# Mutating a nanobody against prephenate dehydrogenase

The target was prephenate dehydrogenase from Gammaproteobacteria.

Target sequence: MENIVSSLEENLKELYRKAIDADNRLKDLKKSGHGKFAAIFKDSNLFTAESDKFMPYLEETAEQILTLKNSDKDLSDAKGDIESIVKKLHLLHKTIADLKNVLK

Starting nanobody, numbered sequentially along its chain: QWQLVESGGGLVQAGGSLRLSCTASGFTFGAKFMGWYRQTAGNEREWVAFIDSGLITDYADSVKGRFTISRDNAKNTVYLQMNSLKPEDTAVYYCAALVKAGRRYYDYWGQGTPVTVSS

Folding the sequences together gives this model.
């Protein structure tokens, strides 16, 4: 369990830097009048946060990792939680990468 | 009502150190992501460091190894220890917090604390 949590934390750390950069790019688009931005993940059954920036979604994921870290669950009991976190991390990585390609 | 107050800025010689503080106030303060930014005249604010609720930290490449962010949740305070200061670190330093209210997140910014590093 501890090795899995450490891997999730390291992945999240990588995302924070990417999200800071992506949110700066989104801010620049708003200034240039490219219109309003809706929530990045609207009507998602994965995230409860709704925001036009990435950082709130990272904070939601960080809270879930911290809850897992502080739980007494063994691996079999934590499987669903781990899968949810991995899905969030994957979606965030992909969406940020897609945004960088579109904005190029 | 949420408020961020920075302190600890000032004038320091190159190679010196400063410790910035950012204290949050409010009835139910729950800021989970906090960061430090800086701005030089004529430029946009640049990110310096962050700390999250799980105590994950990271730093801009220009300050990594010299600056350390930490938090004291009992005091609702985030610190930035700045060592081995260089003239290029001269800037106004801002504290920022991401605060959740319901499903929405809000950015709060301090007023800034100026730091001058003389050569």
């Amino acid at each position: 369990m501890e090795n899995i949590v450490s891997s999730l934390e390291e992945n999240l750390k990588e995302l924070y830097r990417k999200a800071i950069d992506a949110d700066n790019r989104l801010k620049d688009l708003k200034k240039s009048g490219h219109g309003k931005f809706a929530a990045i993940f609207k009507d998602s059954n994965l995230f409860t946060a709704e925001s036009d920036k990435f950082m709130p979604y990272l904070e939601e994921t960080a809270e879930q990792i911290l809850t897992l870290k502080n739980s007494d669950k063994d691996l079999s009991d934590a499987k669903g939680d781990i899968e949810s976190i991995v899905k969030k991390l994957h979606l965030l990585h992909k969406t940020i990468a897609d945004l960088k390609n579109v904005l190029k | 009502q949420w408020q961020l107050v920075e302190s600890g800025g000032g004038l320091v010689q190159a190679g010196g150190s400063l410790r910035l503080s950012c204290t949050a106030s409010g009835f139910t303060f729950g800021a989970k992501f906090m960061g430090w930014y800086r701005q030089t005249a004529g430029n946009e604010r640049e990110w310096v460091a962050f700390i999250d609720s799980g105590l994950i930290t990271d730093y801009a490449d220009s300050v990594k190894g010299r600056f350390t962010i930490s938090r004291d949740n009992a005091k609702n305070t985030v610190y930035l220890q700045m060592n081995s200061l260089k003239p290029e670190d001269t800037a106004v330093y801002y504290c920022a917090a991401l605060v959740k209210a319901g499903r929405r997140y809000y950015d709060y910014w301090g007023q800034g604390t100026p730091v001058t590093v003389s050569s």

All structures and binding outcomes here were predicted from modelled interfaces, and none was measured.

## Ser53→Gly and Ile56→Phe

In the binder's CDR2, Ser53 hydrogen-bonded to target Glu59, and Ile56 lay against the target's helical Glu9, Leu12, Lys13 and Tyr16. Set against the starting nanobody, the variant was indistinguishable in predicted binding. Phe56 kept the same partners and Gly53 lost the hydrogen bond, so the effects may have been small or offsetting. Only improvements were carried forward, and the start remained the working design.

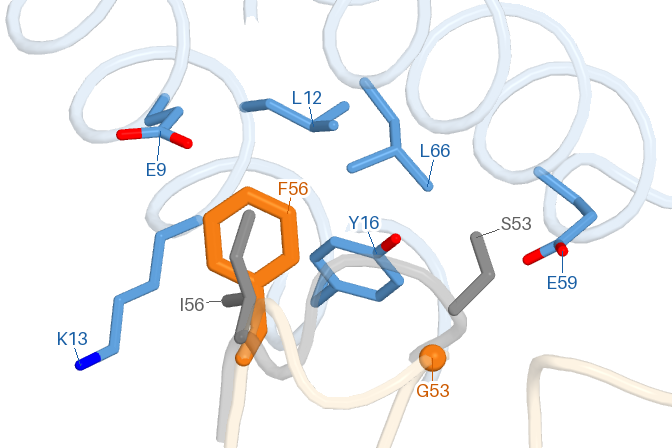
Ile56→Phe and Ser53→Gly, with old side chains gray, new ones orange, and target residues, including Tyr16 and Glu59, blue. Only one of the repeated predictions is pictured each time, with dashes for its possible hydrogen bonds; the discussion ignores those that don't recur across predictions.

## Phe50→Tyr

Phe50 in CDR2 rested on target Tyr16 and Ile20. If tested, the mutation was expected to come out level with the working design. Tyr50 kept these contacts, suggesting that either ring served, although binder Lys32 lost its hold on target Glu59 and Glu63.

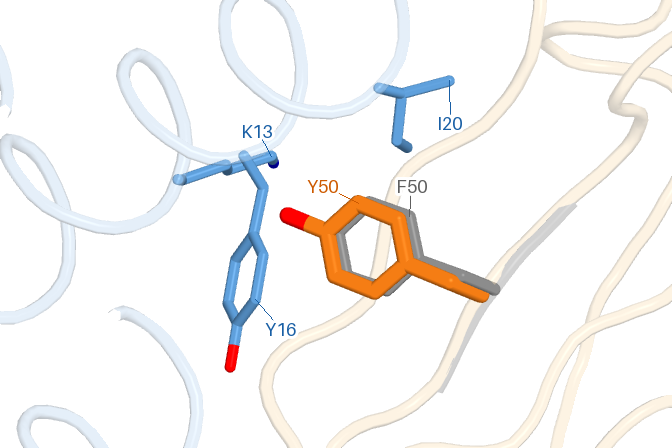
Phe50→Tyr beside target Lys13, Tyr16 and Ile20.

## Ser53→Trp

This mutation replaced the binder serine that hydrogen-bonded to target Glu59. The binder bearing it was predicted to underperform the working design by far. No reliable complex emerged; the bulky indole may not have fitted.

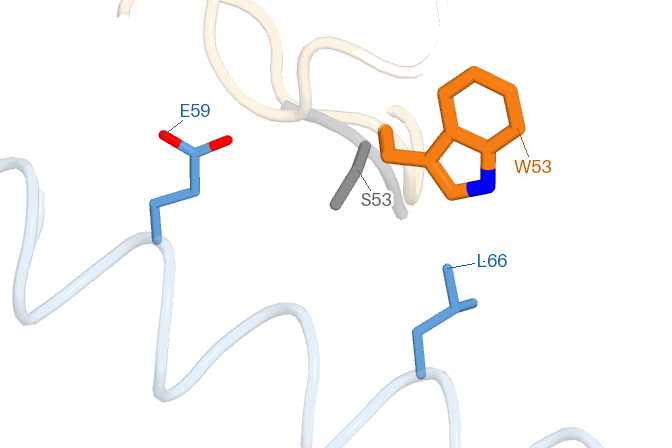
Ser53→Trp near target Glu59 and Leu66.

## Ile56→Gln, Arg103→Phe and Asp107→Tyr

Binder Ile56 touched the target helix around Leu12, while CDR3's Arg103 and Asp107 formed salt bridges with target Glu50 and Lys53, respectively. Against the working design, modelled binding was far inferior. The variant could not be placed with confidence, and lost packing or lost charge pairs could have been responsible.

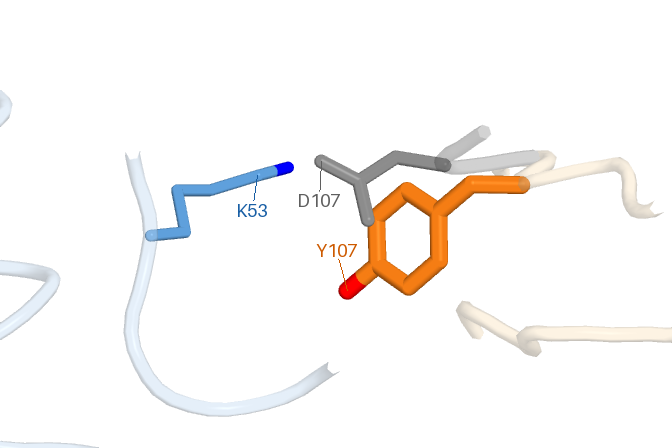
Asp107→Tyr near target Lys53, with the variant laid onto the earlier design's pose.

## Phe33→Asn, Asp58→Tyr and Arg103→Tyr

Phe33 in CDR1 contacted target Tyr16 and Met55, binder Asp58 met target Lys13, and binder Arg103 engaged target Thr48 and Glu50. In a test, the variant was expected to fall behind the working design. Its pose was uncertain. Removing an aromatic ring from nonpolar partners was one plausible cost among several.

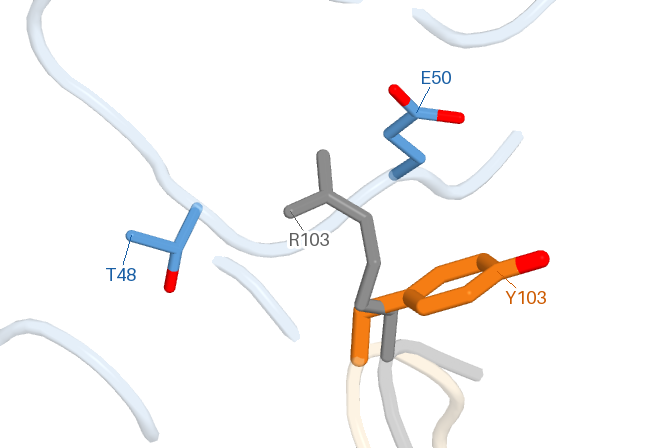
Arg103→Tyr beside target Thr48 and Glu50.

## Ile56→Trp

Binder Ile56 sat against target Glu9, Leu12, Lys13 and Tyr16. With tryptophan there, the binder greatly underperformed the working design in the prediction. No dependable pose was found. Since phenylalanine had been accommodated, the larger indole probably exceeded the available room.

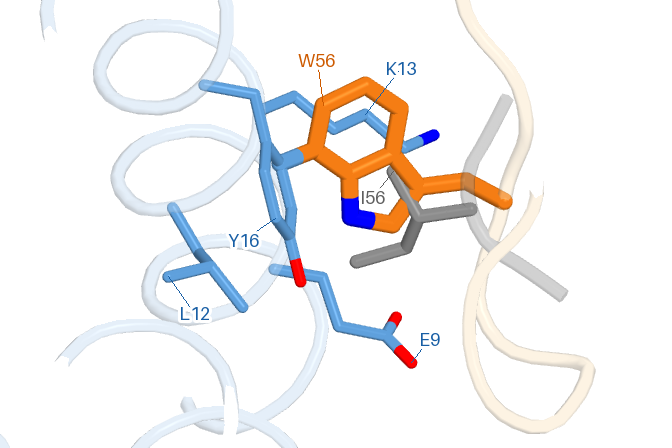
Ile56→Trp among target Glu9, Leu12, Lys13 and Tyr16.

## Lys32→Arg, Asp52→Tyr and Ser53→Gly

Lys32 in CDR1 paired with target Glu63, while binder Asp52 and Ser53 hydrogen-bonded to target Tyr16 and Glu59, respectively. Compared with the working design, computed binding proved far inferior. Without a trustworthy structure, the loss could not be traced to any one mutation.

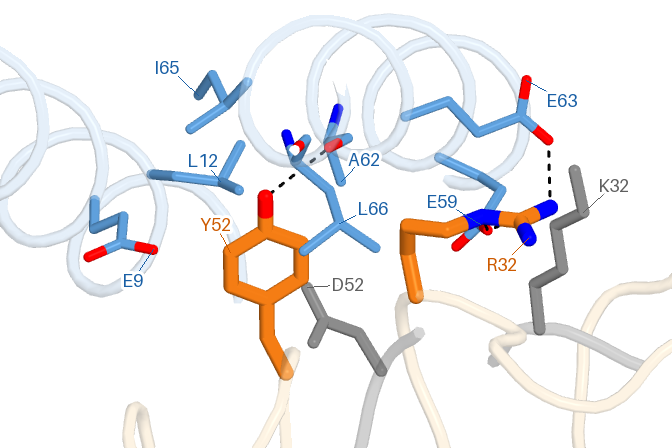
Asp52→Tyr and Lys32→Arg near target Glu59, Ala62 and Glu63.

## Asp52→Arg and Arg104→Asp

Asp52 in CDR2 leaned on and hydrogen-bonded to target Tyr16; Arg104 in CDR3 had no stable partner. If tested, this variant was expected to finish far ahead, and it became the working design.

Arg52 formed salt bridges with the target's helical Glu59 and Glu63 and touched its Ala62, whereas Asp104 only grazed target Ser51. Binder Leu55 gained packing against target Glu9, Leu12 and Ala62, although binder Lys32, Leu98 and Tyr105 lost some. Replacing a carboxylate with a long cation beside an acidic patch probably helped, but the mutations were not separated.

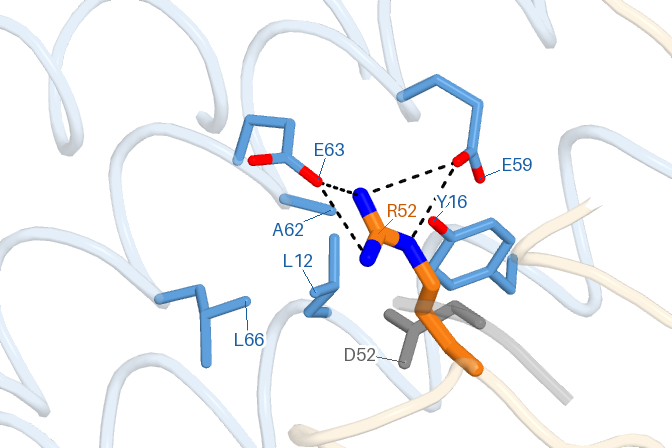
Asp52→Arg with target Tyr16, Glu59, Ala62 and Glu63.

## Gly54→Pro, Leu55→Trp and Tyr106→Phe

Binder Gly54 brushed target Leu66 and Lys69, and binder Leu55 nestled among target Glu9, Leu12, Ala62, Ile65 and Leu66. CDR3's Tyr106 made no lasting contact. The mutated binder was predicted to perform far below the working design. Trp55 retained only target Glu9, Pro54 and Phe106 had no steady partners, and binder Ile56 lost target Glu9. An oversized ring or a stiffened loop may have spoiled the fit.

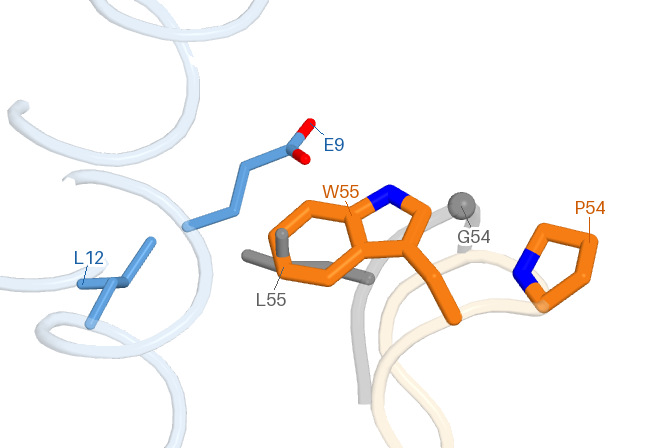
Leu55→Trp and Gly54→Pro near target Glu9 and Leu12, with the old binder laid onto the new pose.

## Arg52→Lys, Arg103→Ser and Asp104→Glu

Binder Arg52 bridged target Glu59 and Glu63; in CDR3, Arg103 paired with target Glu50 and Asp104 skimmed target Ser51. Set beside the working design, the variant had far inferior predicted binding. Its placement was unresolved. Lysine kept the charge but may have lacked arginine's reach, and the CDR3 mutations could also have contributed.

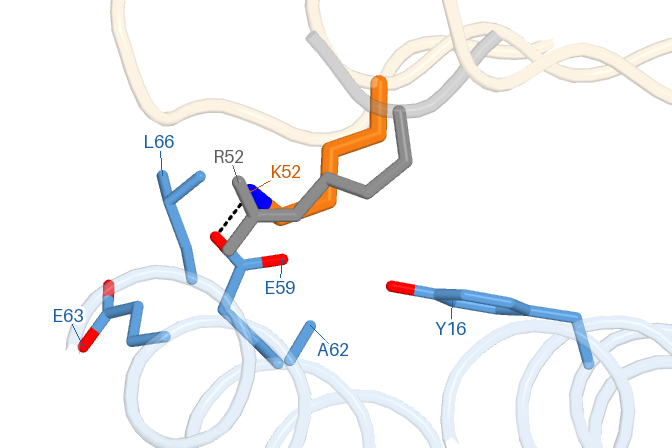
Arg52→Lys near target Tyr16, Glu59 and Glu63.

## Ile56→Ala and Tyr59→Asp

Binder Ile56 covered the target helix from Glu9 to Tyr16, and binder Tyr59 made a backbone hydrogen bond to target Arg17. A test was expected to leave this variant far behind the working design. No convincing pose resulted. Alanine was perhaps too small to maintain the packing, though its effect was not isolated.

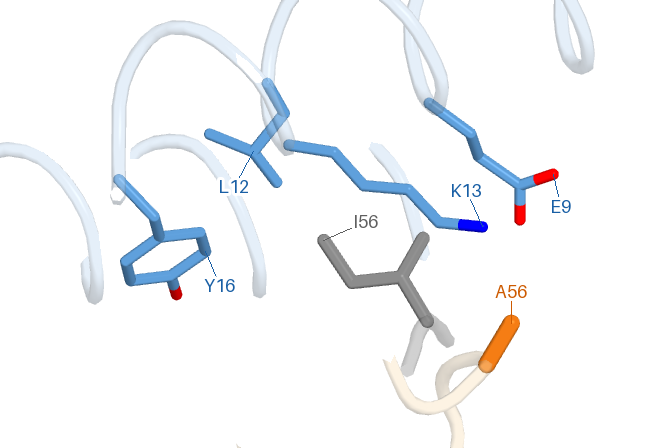
Ile56→Ala facing target Glu9, Leu12, Lys13 and Tyr16.

## Arg52→Lys and Tyr105→Arg

Binder Arg52 held target Glu59 and Glu63. CDR3's Tyr105 lay on target Pro56 and Glu59, with a backbone hydrogen bond to target Lys53. The binder bearing both mutations was computed to underperform the working design severely. Its contacts could not be assigned. Suspicion again fell on Lys52, but losing the tyrosine ring was also a possible cause.

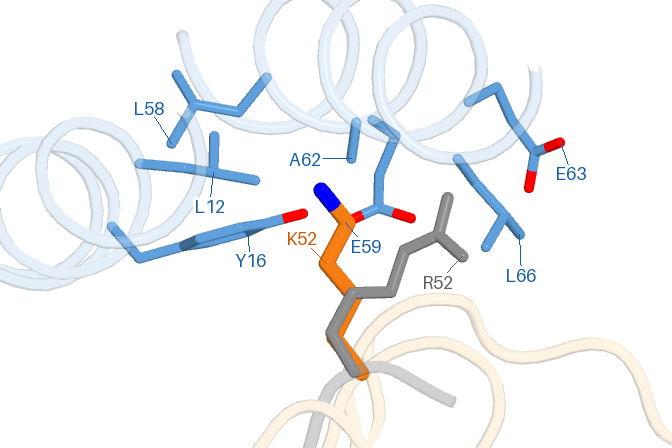
Arg52→Lys near target Glu59 and Glu63, with the variant laid onto the earlier design's pose.

## Ile56→Phe

Binder Ile56 still contacted target Glu9, Leu12, Lys13 and Tyr16. Against the working design, the variant's modelled binding was superior, and it was carried forward. Phe56 kept those partners, while binder Phe50 gained target Ile20 and binder Leu55 lost target Leu12. The ring probably covered the helix more fully. Its earlier neutral showing had come alongside Gly53 and before Arg52, so the benefit apparently depended on context.

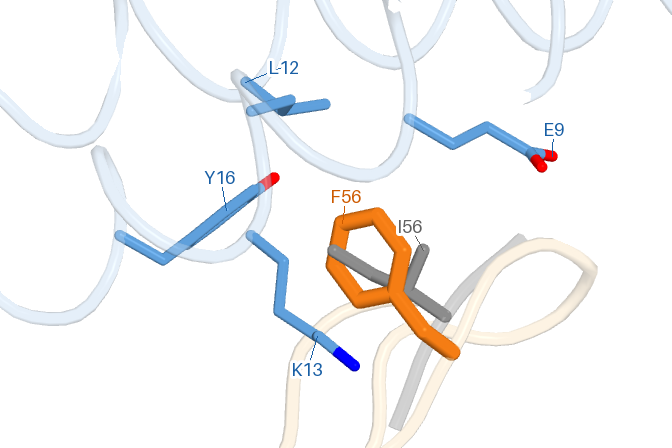
Ile56→Phe against target Glu9, Leu12, Lys13 and Tyr16.

## Lys32→His, Thr57→Asp and Asp107→Gln

Binder Lys32 and Asp107 formed salt bridges with target Glu63 and Lys53, respectively, and binder Thr57 grazed target Lys13. If tested, the variant was expected to trail the working design. His32 only brushed target Glu59 and Glu63, Gln107 had no stable partner, and Asp57 remained peripheral. The missing salt bridges were the likeliest cost.

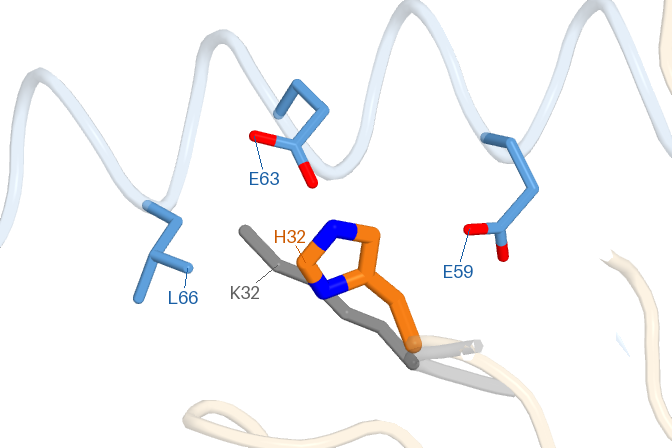
Lys32→His near target Glu59, Glu63 and Leu66.

## Arg52→Leu and Thr57→Glu

Binder Arg52 paired with target Glu59 and Glu63, while binder Thr57 scarcely reached target Lys13. The binder bearing these mutations was predicted to underperform the working design. Leu52 settled on target Tyr16, and Glu57 stayed marginal. Binder Lys32 gained target Leu66 and framework Glu44 paired with target Lys31, apparently without making up for arginine's salt bridges.

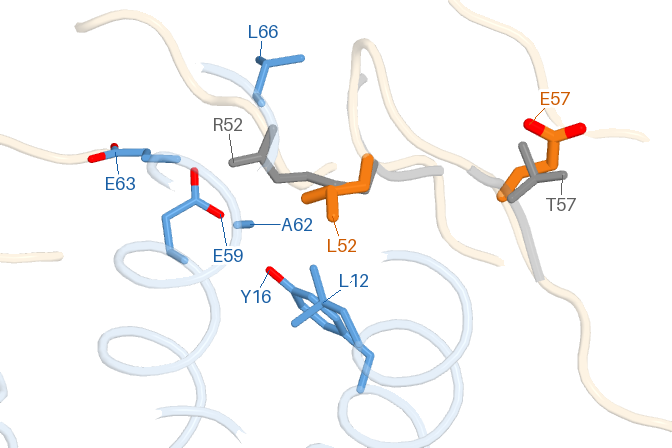
Arg52→Leu and Thr57→Glu, with target Tyr16, Glu59 and Glu63.

## Thr57→Glu

Binder Thr57 had only a glancing contact with target Lys13. Set against the working design, this variant was indistinguishable in computed binding and was not kept. Glu57 touched just as lightly, which pointed to Arg52→Leu as the cause of the preceding loss.

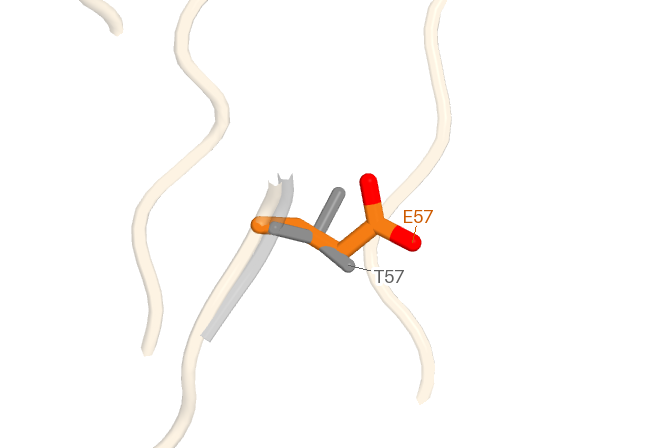
Thr57→Glu, with no target residue close enough to draw.

## Lys32→Arg, Arg52→Trp and Ser53→Gly

Binder Lys32 and Arg52 shared target Glu63, Arg52 also held target Glu59, and binder Ser53 skimmed target Leu66. On testing, the variant was expected to land far behind the working design. No reliable pose emerged. A neutral indole could not reproduce arginine's salt bridges, a plausible but unisolated cause.

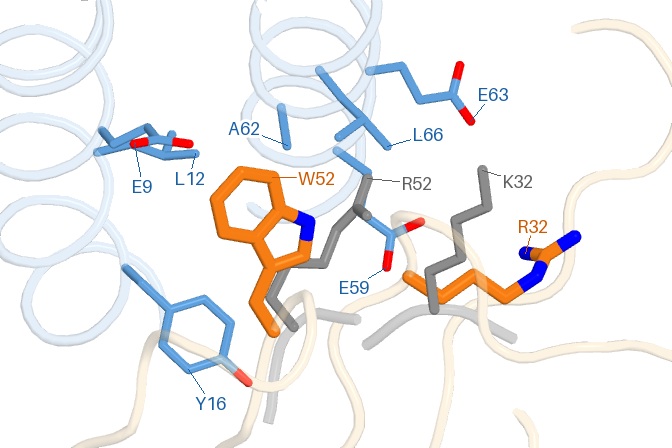
Arg52→Trp and Lys32→Arg near target Tyr16, Glu59 and Glu63.

## Ser53→Ile, Thr57→Glu and Ala101→Glu

Binder Ser53 and Thr57 lightly touched target Leu66 and Lys13, respectively, and CDR3's Ala101 had no steady partner. The binder bearing these mutations outperformed the working design in the prediction and replaced it. Ile53 and Glu57 remained marginal and Glu101 made no lasting contact, so the contacts did not explain the gain.

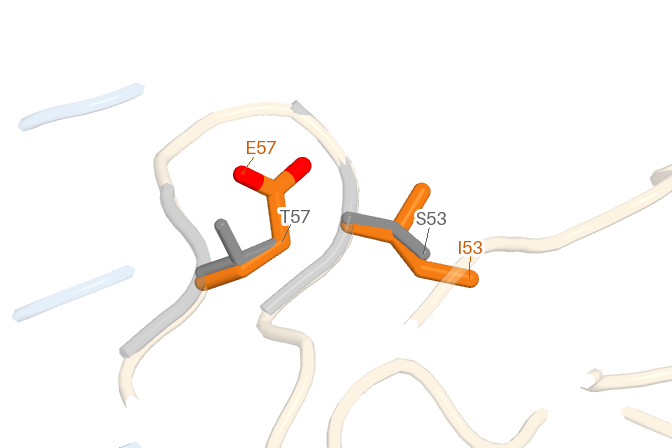
Ser53→Ile and Thr57→Glu, with no target residue near enough to show.

## Lys32→Arg

Binder Lys32 formed a salt bridge with target Glu63. Compared with the working design, the variant's predicted binding was indistinguishable, and lysine stayed. Arg32 made the same bridge, suggesting that either cation sufficed.

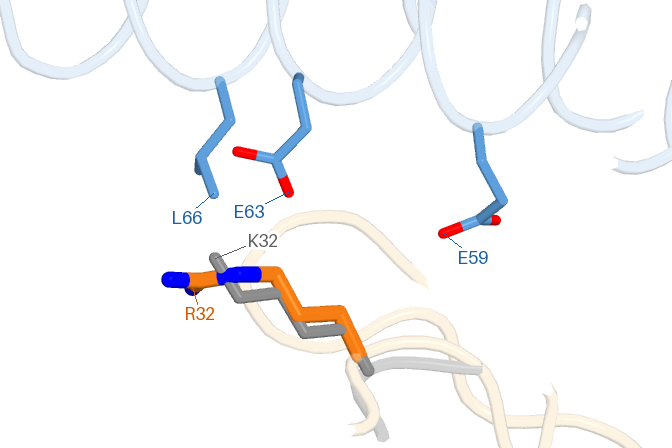
Lys32→Arg beside target Glu59, Glu63 and Leu66.

## The final design

The best design carried Asp52→Arg, Ser53→Ile, Ile56→Phe, Thr57→Glu, Ala101→Glu and Arg104→Asp. It was predicted to bind far better than the start, with a confidently modelled interface.

Final sequence: QWQLVESGGGLVQAGGSLRLSCTASGFTFGAKFMGWYRQTAGNEREWVAFIRIGLFEDYADSVKGRFTISRDNAKNTVYLQMNSLKPEDTAVYYCAALVKEGRDYYDYWGQGTPVTVSS

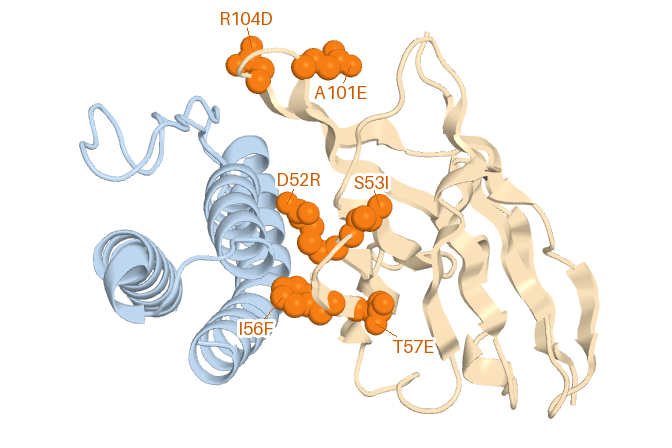
The final complex, with the target pale blue, the binder pale orange, and side chains that differ from the start as orange spheres.

## What the target wanted from a binder

The predictions favored cations facing target Glu59 and Glu63: arginine at binder position 52, and lysine or arginine at 32. Binder acids complemented them, with Asp107 meeting target Lys53, and Asp58 and Asp61 meeting target Arg17.

They also favored aromatic cover around target Tyr16 and Ile20, supplied by binder Phe33, Trp47, Phe50 and Phe56, with tyrosine tolerated at 50. Binder Leu55 fitted against target Glu9, Ala62 and Leu66, while CDR3's Leu98 and Tyr105 covered target Met55, Pro56 and Glu59.

The predictions disfavored tryptophan at binder positions 53 and 56, each tried alone in the starting design. Evidence from combined mutations, and therefore less certain, also argued against replacing the binder's Arg52, enlarging Leu55, making position 56 small or polar, or giving up the salt bridges of Lys32 and Asp107.